A lone tryptophan lies near the amino terminus of this target, a terminase from a viral metagenome, at one end of a largely hydrophobic site built from helices. The binder was a 92-residue, four-helix miniprotein. Every structure and binding outcome described here was predicted by computation, and none was measured.

Target sequence: MTSWNEFLRTDDFRAYRKKQIEAVAANLKKTAFQTVSNGRVDVSEIKGKLEMINLFLRLPEILTNDTKTKEILAVQLDEDVNHIAQFLIRQSLAEEK

Starting binder: HIKEEVSKVFDEVIEEHPGFKDQLNELRKELLSIMSKHGARVMLEEFLIQLGDYISALEEQAKKNGRYKEGIEEVIPPLKTLYDKLKAVADN

Computed backbone of the complex, before any changes:
Amino acid sequence: MTSWNEFLRTDDFRAYRKKQIEAVAANLKKTAFQTVSNGRVDVSEIKGKLEMINLFLRLPEILTNDTKTKEILAVQLDEDVNHIAQFLIRQSLAEEK
Amino acid sequence: HIKEEVSKVFDEVIEEHPGFKDQLNELRKELLSIMSKHGARVMLEEFLIQLGDYISALEEQAKKNGRYKEGIEEVIPPLKTLYDKLKAVADN
């Protein structure tokens, strides 16, 4: 029997969530550029959207009642977000050249 | 008022899916907090967009992943019930 908790512990799930993090990061970069270019900032709406995106990145661990799985997923999310953020920063600096 | 309606929906979903009570209570807390901070109707509409996409992604994954299909499908019914009931609130 393969439960929701067992699926969440797979490399396939972690890879899927990494792709979601990459898509979010790309969207945020694009949104920040558009906001600066327009000279107009709707800070509350942007903050709300970011909190909602964060909620959905964390939704898998919210949907499990297994404390150990929640802890594993939280650590993985933090690691993967930081790794992808550092990659995108390095990529942006290379493109400025 | 809309936050009260949202909270009542979560009570209904928990009644229909009592095995997800703790999980749905945690999700309710998170959603209501965001709604209070950043605009109740706007945030409810954003939640529904993302929830609908999330459910669709889970359904696709369940079709592709026969090994974990049953595990993925454990969480789809309460999420669909939540989506349908909250959509009714948002459409009013």

Initially, the binder's second and third helices covered target Met52, Leu55, Phe56 and Leu59, while its fourth helix lay against target Trp4, Phe7 and Leu63. Each variant was made from and compared with the incumbent, the best design so far. All changes were to the binder.

## Variant 1

Relative to the starting design, phenylalanine in place of Ile34, with asparagine in place of Gln61, seemed in the prediction to disfavor complex formation. Phe34 covered the same target Glu51, Met52 and Leu55 as isoleucine, and Asn61 still touched target Phe7. The ring may have fitted awkwardly, or the shorter amide less closely, but these contacts did not explain the decline. Neither change was kept.

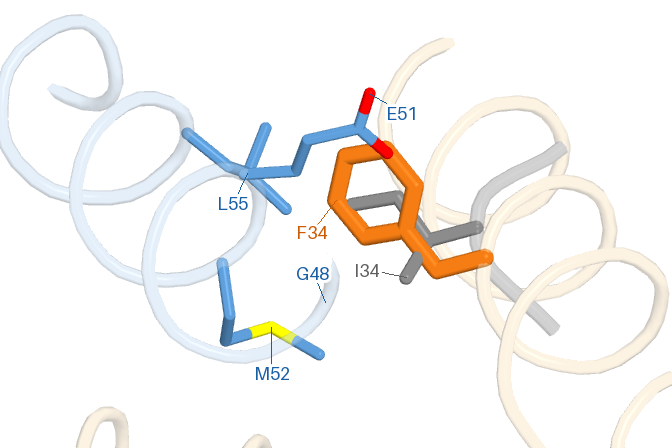
Phenylalanine in place of Ile34 near target Glu51, Met52 and Leu55, with the old side chain gray, the new one orange and target residues blue. Only one of the repeated predictions is pictured each time, with dashes for its possible hydrogen bonds; only those that persist from model to model count as bonds in the text.

## Variant 2

According to the prediction, the variant with alanine in place of Phe20, lysine in place of Gln61 and arginine in place of Tyr68 bound worse than the incumbent. Lys61 added target Tyr16 and a salt bridge to target Asp12. However, Arg68 kept only target Phe7, giving up Thr2, Glu6 and Thr10, and Ala20 lost a marginal contact with target Leu63. Losing aromatic surface may have outweighed the new charge pair.

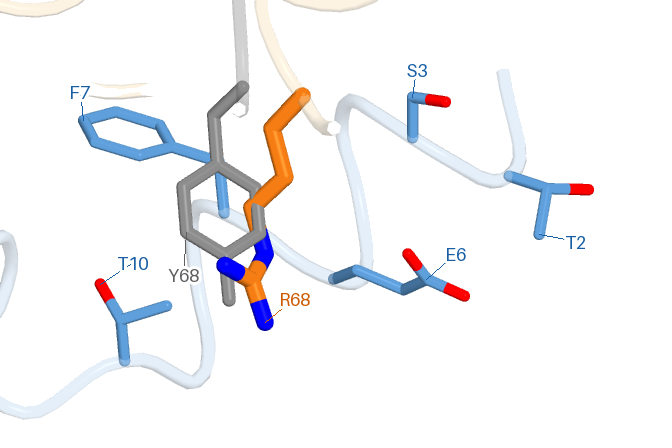
Arginine in place of Tyr68, with target Thr2, Glu6, Phe7 and Thr10.

## Variant 3

Within the binder, glutamate in place of both Phe20 and Gln50, plus methionine in place of Leu58, did not appreciably alter predicted affinity. Glu50 left target Met52 but stayed on Phe56, while the longer Met58 reached target Tyr16 as well as Trp4. Glu20, like phenylalanine, only grazed the target. Small gains and losses may have cancelled, and the incumbent stayed.

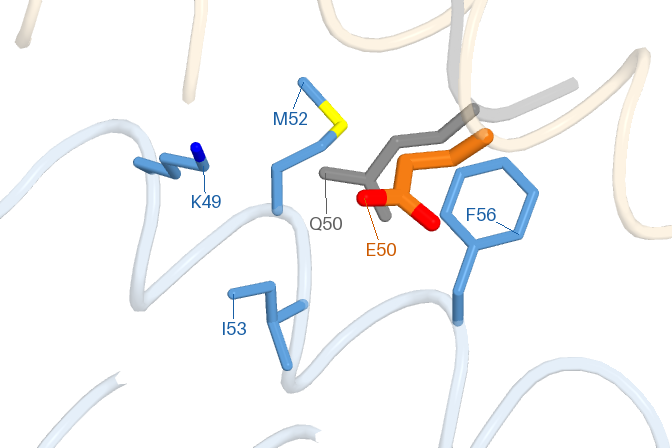
Glutamate in place of Gln50, with target Met52, Ile53 and Phe56.

## Variant 4

With phenylalanine in place of Tyr68 and aspartate in place of Glu70, modelled binding appeared unaffected. Phe68 retained target Phe7 and Thr10, exchanging Thr2 and Glu6 for Asp12. Asp70 touched target Met1, where glutamate had brushed Thr2. The tyrosine hydroxyl therefore seemed dispensable while a ring remained.

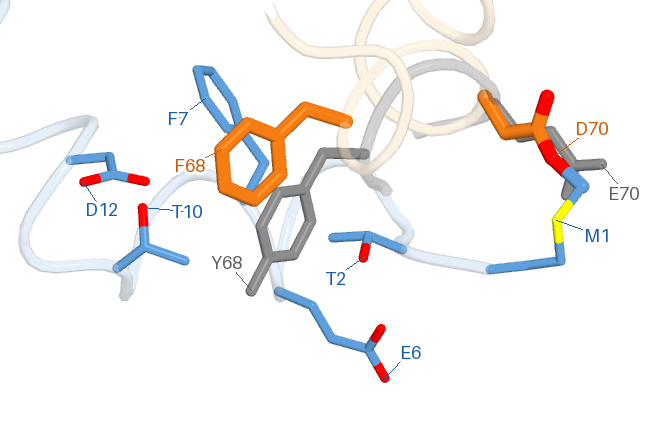
Phenylalanine in place of Tyr68 and aspartate in place of Glu70, with target Met1, Phe7, Thr10 and Asp12.

## Variant 5

The form with leucine in place of Lys37, tryptophan in place of Met43 and threonine in place of Glu74 was predicted to perform on a par with the incumbent. Trp43 spread beyond target Gly48 and Met52 to Glu45 and Lys49. Leu37 traded a salt bridge with target Glu51 for packing against Lys47, and binder His38 lost its hold on target Ser44, Lys47 and Gly48. Thr74 stayed marginal. The broad indole may have offset the losses.

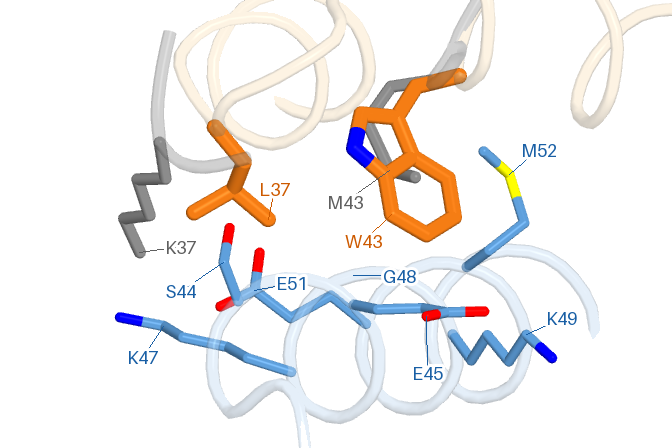
Tryptophan in place of Met43 and leucine in place of Lys37, with target Glu45, Lys47, Gly48, Glu51 and Met52.

## Variant 6

Consider glutamine in place of His38, valine in place of Gln50 and tryptophan in place of Ile72, which together made predicted binding far worse. Histidine had hydrogen-bonded to target Glu51 and the Ser44 backbone, whereas glutamine merely touched Gly48. Val50 lost target Met52, and Trp72 lost target Phe7 without finding another steady partner. An imidazole holds its hydrogen-bonding atoms in a fixed geometry, so losing it was one plausible cause.

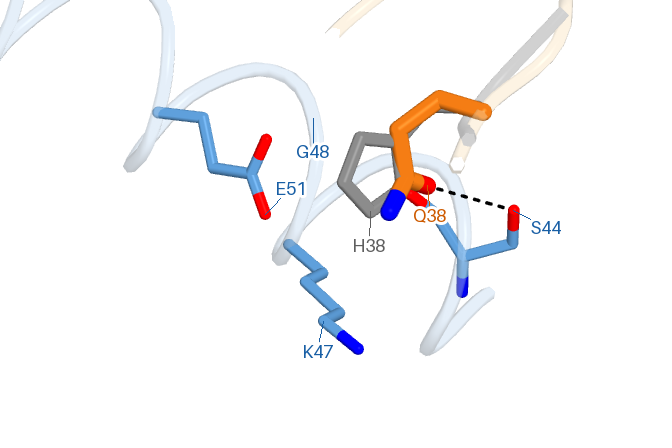
Glutamine in place of His38, with target Ser44, Lys47, Gly48 and Glu51.

## Variant 7

Relative to the incumbent, methionine in place of Glu30, with phenylalanine in place of Leu79, was predicted to disfavor complex formation. Met30 kept target Leu55 and gained Ile62 but could not form the salt bridge to Arg58. Phe79 added target Leu59 to Leu63. Wider hydrophobic contact brought no benefit, and the contacts could not show which change was responsible.

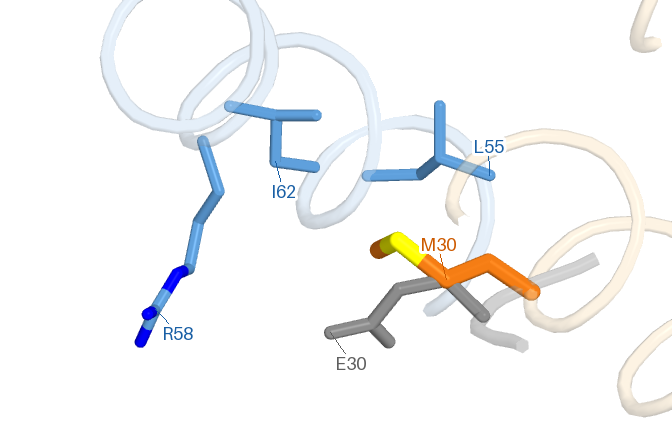
Methionine in place of Glu30, with target Leu55, Arg58 and Ile62.

## Variant 8

According to the prediction, the variant with leucine in place of Lys3 and lysine in place of Glu16 bound no differently from the incumbent. Neither first-helix position touched the target steadily, before or after, which probably explained why even a charge reversal passed unnoticed.

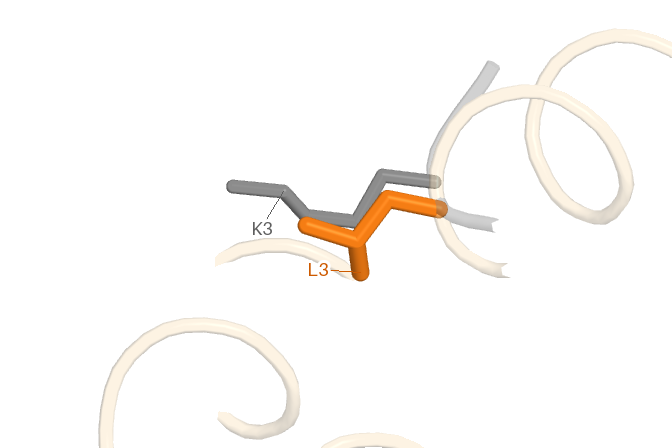
Leucine in place of Lys3, with no target residue close enough to draw.

## Variant 9

Arginine in place of Leu27, together with methionine in place of Glu30, sharply decreased predicted affinity. Arg27 still lay against target Leu55 and Leu59, but brought a charge to leucines that could not compensate for the water it would shed. Met30 again lacked the bridge to target Arg58, and binder Ile34 and Tyr54 lost target Leu55 and Phe56, respectively. Since variant 7 also carried Met30 and fell less, arginine was the likelier cause of the steeper drop.

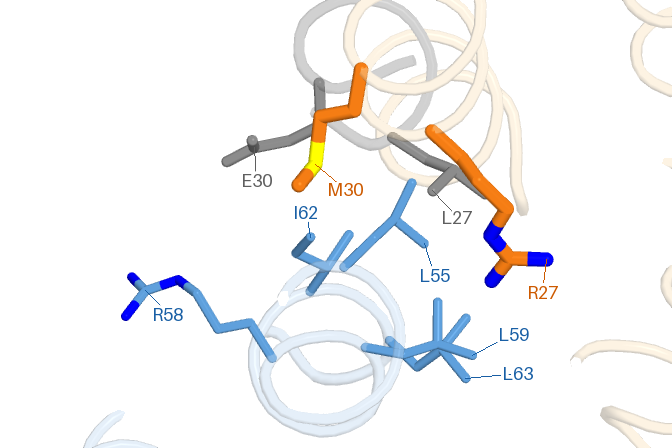
Arginine in place of Leu27 and methionine in place of Glu30, with target Leu55, Arg58 and Leu59.

## Variant 10

In the presence of tyrosine in place of Phe20, arginine in place of Gln23 and methionine in place of Val75, computed binding appeared unchanged. Arg23 left target Ile62, reached Thr64 and Asn65, and hydrogen-bonded to the Leu63 backbone. Tyr20 had no steady partner, and Met75 kept valine's target Trp4 and Leu63. This edge of the site apparently accommodated a long, charged side chain.

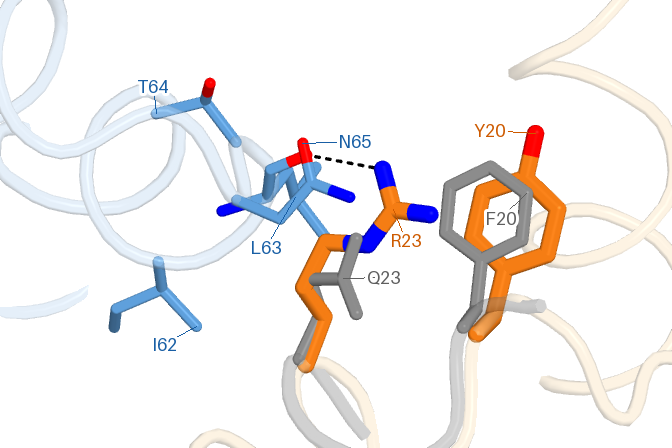
Arginine in place of Gln23 and tyrosine in place of Phe20, with target Ile62, Leu63, Thr64 and Asn65.

## Variant 11

The form with glutamine in place of Leu51 and leucine in place of Glu70 performed about as well as the incumbent in the prediction. Gln51 touched target Phe56 as leucine had, and Leu70 lost only a faint contact with target Thr2. Position 51 evidently could meet the ring with a polar side chain.

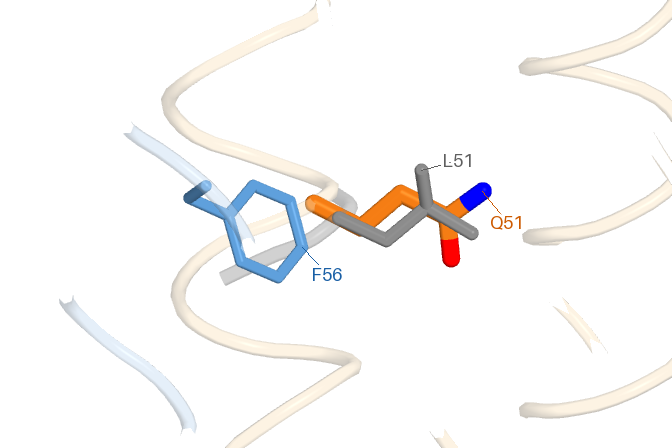
Glutamine in place of Leu51, with target Phe56.

## Variant 12

Consider leucine in place of Met35 and tyrosine in place of Gln50, which tended to leave predicted binding alone. Position 35 stayed out of steady contact. Tyr50 added target Ile53 to Met52 and Phe56, while binder Glu46 lost target Met52. The larger ring earned no net advantage, and the starting design remained the incumbent.

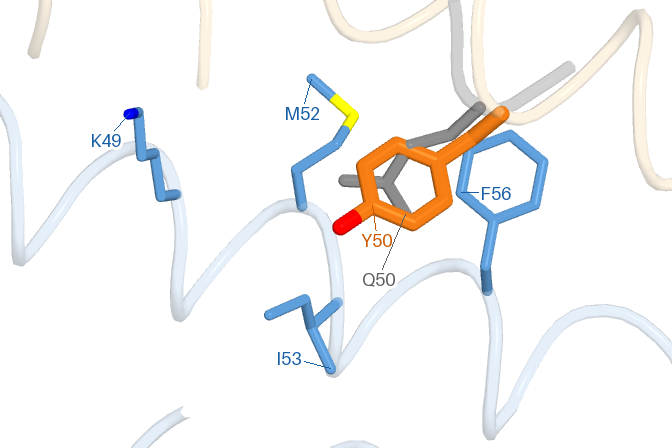
Tyrosine in place of Gln50, with target Met52, Ile53 and Phe56.

## Variant 13

Relative to the incumbent, methionine in place of Gln23, glutamine in place of Glu30 and proline in place of Gly66 seemed to favor the modelled complex. Met23 kept target Leu63 and exchanged Ile62 for Met1 and Thr64, plausibly a good setting for a flexible, nonpolar side chain. Gln30 stayed on target Leu55 without the Arg58 salt bridge, so improvement did not require that bridge. Pro66 had no steady target contact but may have stiffened the start of the fourth helix. No change could be credited alone, and all three were carried forward.

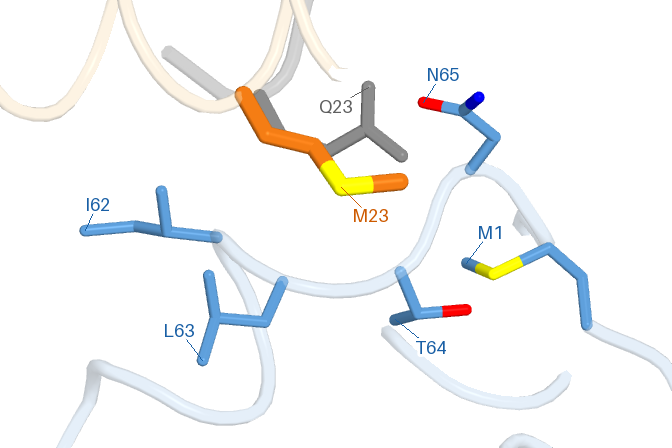
Methionine in place of Gln23, with target Met1, Ile62, Leu63 and Thr64.

## Variant 14

According to the prediction, the variant with lysine in place of Glu46 and methionine in place of Gln61 bound better than the new incumbent. Glutamine had touched only target Phe7, whereas Met61 also reached Phe13 and Tyr16. Binder Asn65 joined in on target Phe7. Lys46 only skimmed target Glu45 and Met52, where glutamate had rested on Met52. Methionine packs well against aromatic rings and was the likelier contributor, although the added positive charge might also have helped. Both changes were kept.

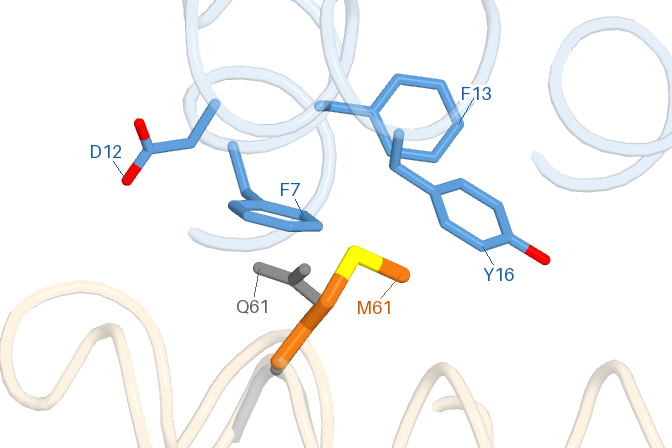
Methionine in place of Gln61, with target Phe7, Phe13 and Tyr16.

## Variant 15

Tyrosine in place of His17, with leucine in place of Gln50, did not noticeably alter predicted affinity. Position 17 remained without a steady partner. Leu50 touched target Met52 and Phe56, where the incumbent's glutamine now touched only Phe56. As with tyrosine there, extra hydrophobic contact brought no evident reward.

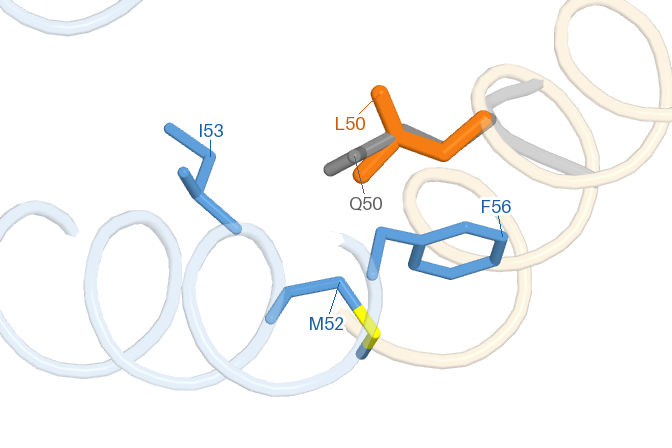
Leucine in place of Gln50, with target Met52, Ile53 and Phe56.

## Variant 16

With histidine in place of Met43 and glutamate in place of Leu51, predicted binding appeared unaffected. His43 preserved contact with target Gly48 and Met52, and Glu51 of the binder stayed on target Phe56. Binder Leu27 and Ile34 lost target Leu59 and Leu55, respectively, without apparent cost. Both altered positions seemed tolerant of polarity.

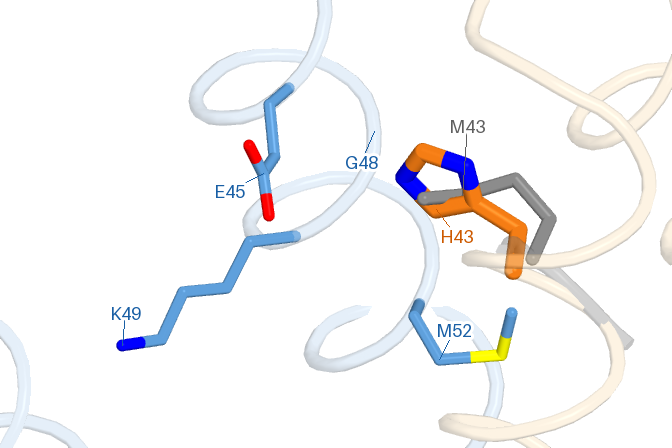
Histidine in place of Met43, with target Gly48, Lys49 and Met52.

## Variant 17

The form with glutamine in place of Met23, glutamate in place of Gln30 and glutamate in place of Lys46 was predicted to perform worse than the incumbent. These reversions restored the bridge from Glu30 to target Arg58 and put Glu46 against target Lys49 and Met52. Gln23 returned to target Ile62 and Leu63, abandoning Met1, Thr64 and Asn65. Since Met61 and Pro66 remained, at least one of the three replaced residues had apparently been helping.

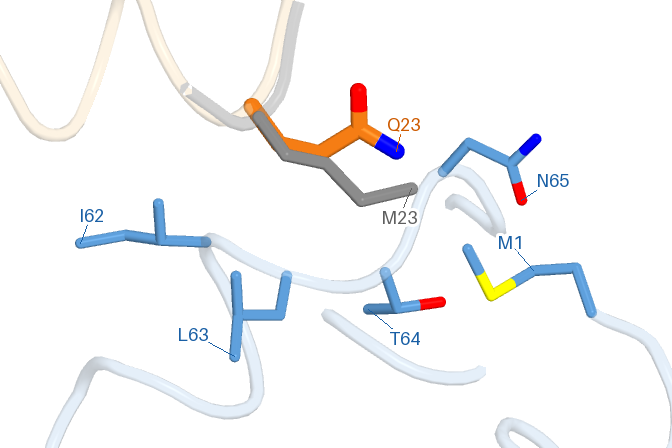
Glutamine in place of Met23, with target Met1, Ile62, Leu63, Thr64 and Asn65.

## Variant 18

Consider valine in place of Met61 and methionine in place of Gly71, which greatly worsened predicted binding. The short, branched Val61 kept target Phe7 but lost Phe13 and Tyr16. Met71 pressed against target Ser3, Trp4 and Phe7, where glycine had scarcely made contact, and binder Phe20 and Met23 both lost target Met1. Lost reach at 61, crowding at 71, or both could have been responsible.

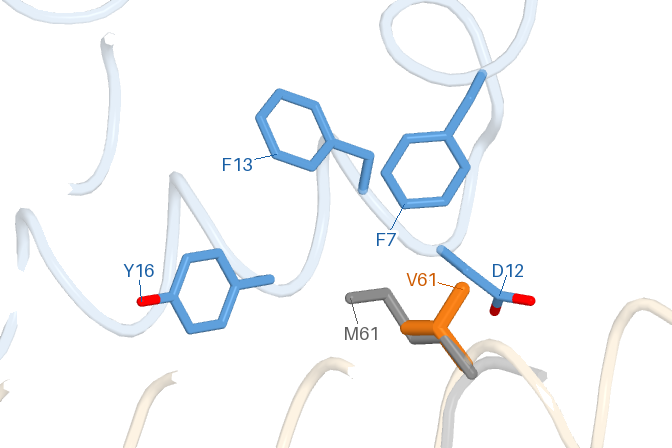
Valine in place of Met61, with target Phe7, Phe13 and Tyr16.

## Variant 19

Relative to the incumbent, leucine in place of His38, glutamine in place of Phe47 and tryptophan in place of Tyr54 were predicted to disfavor complex formation strongly. Leu38 could not make histidine's hydrogen bonds, and Gln47 kept target Leu55 but lost Met52 and Phe56. Trp54 added target Phe13, Tyr16 and Pro60, plus a hydrogen bond to the Phe56 backbone. Those gains apparently could not repay the lost polar anchor and central ring, though tryptophan's own effect was not isolated.

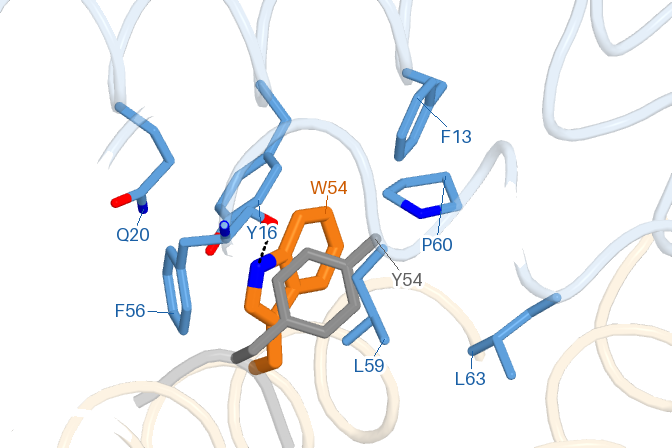
Tryptophan in place of Tyr54, with target Phe13, Tyr16, Phe56, Leu59 and Pro60.

## The resulting design

Variant 14 was the best overall, carrying Met23, Gln30, Lys46, Met61 and Pro66. It was predicted to bind better than the starting design, and its interface was modelled with confidence.

Final binder: HIKEEVSKVFDEVIEEHPGFKDMLNELRKQLLSIMSKHGARVMLEKFLIQLGDYISALEEMAKKNPRYKEGIEEVIPPLKTLYDKLKAVADN

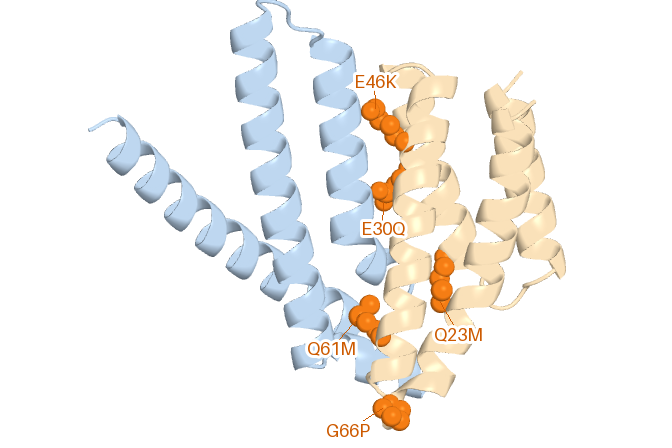
The whole final complex, with the target pale blue, the binder pale orange and side chains that differ from the start as orange spheres.

## What the predictions favored

Because every variant combined changes, these preferences remained inferences. The predictions favored a hydrophobic center, with binder Leu27, Ile34, Phe47 and Tyr54 covering target Met52, Leu55, Phe56 and Leu59. Beside it, His38 supplied hydrogen bonds to target Ser44 and Glu51, and both variants that replaced it fared far worse.

At the other end, they favored long, flexible, nonpolar side chains: Met61 against target Phe7, Phe13 and Tyr16, and Met23 against target Met1, Leu63 and Thr64. A ring at binder position 68 suited target Phe7 and Thr10, while binder Leu58, Ile72 and Val75 covered target Trp4. Binder positions 43, 50 and 51 accepted varied chemistry, and the salt bridge to target Arg58 was dispensable.

The predictions argued against a charge at binder position 27, a polar residue at 47, a short side chain at 61 and arginine at 68. Added bulk at 34, 71, 72 or 79 also occurred only in variants with weaker predicted binding, so a larger side chain was no guarantee of a better fit.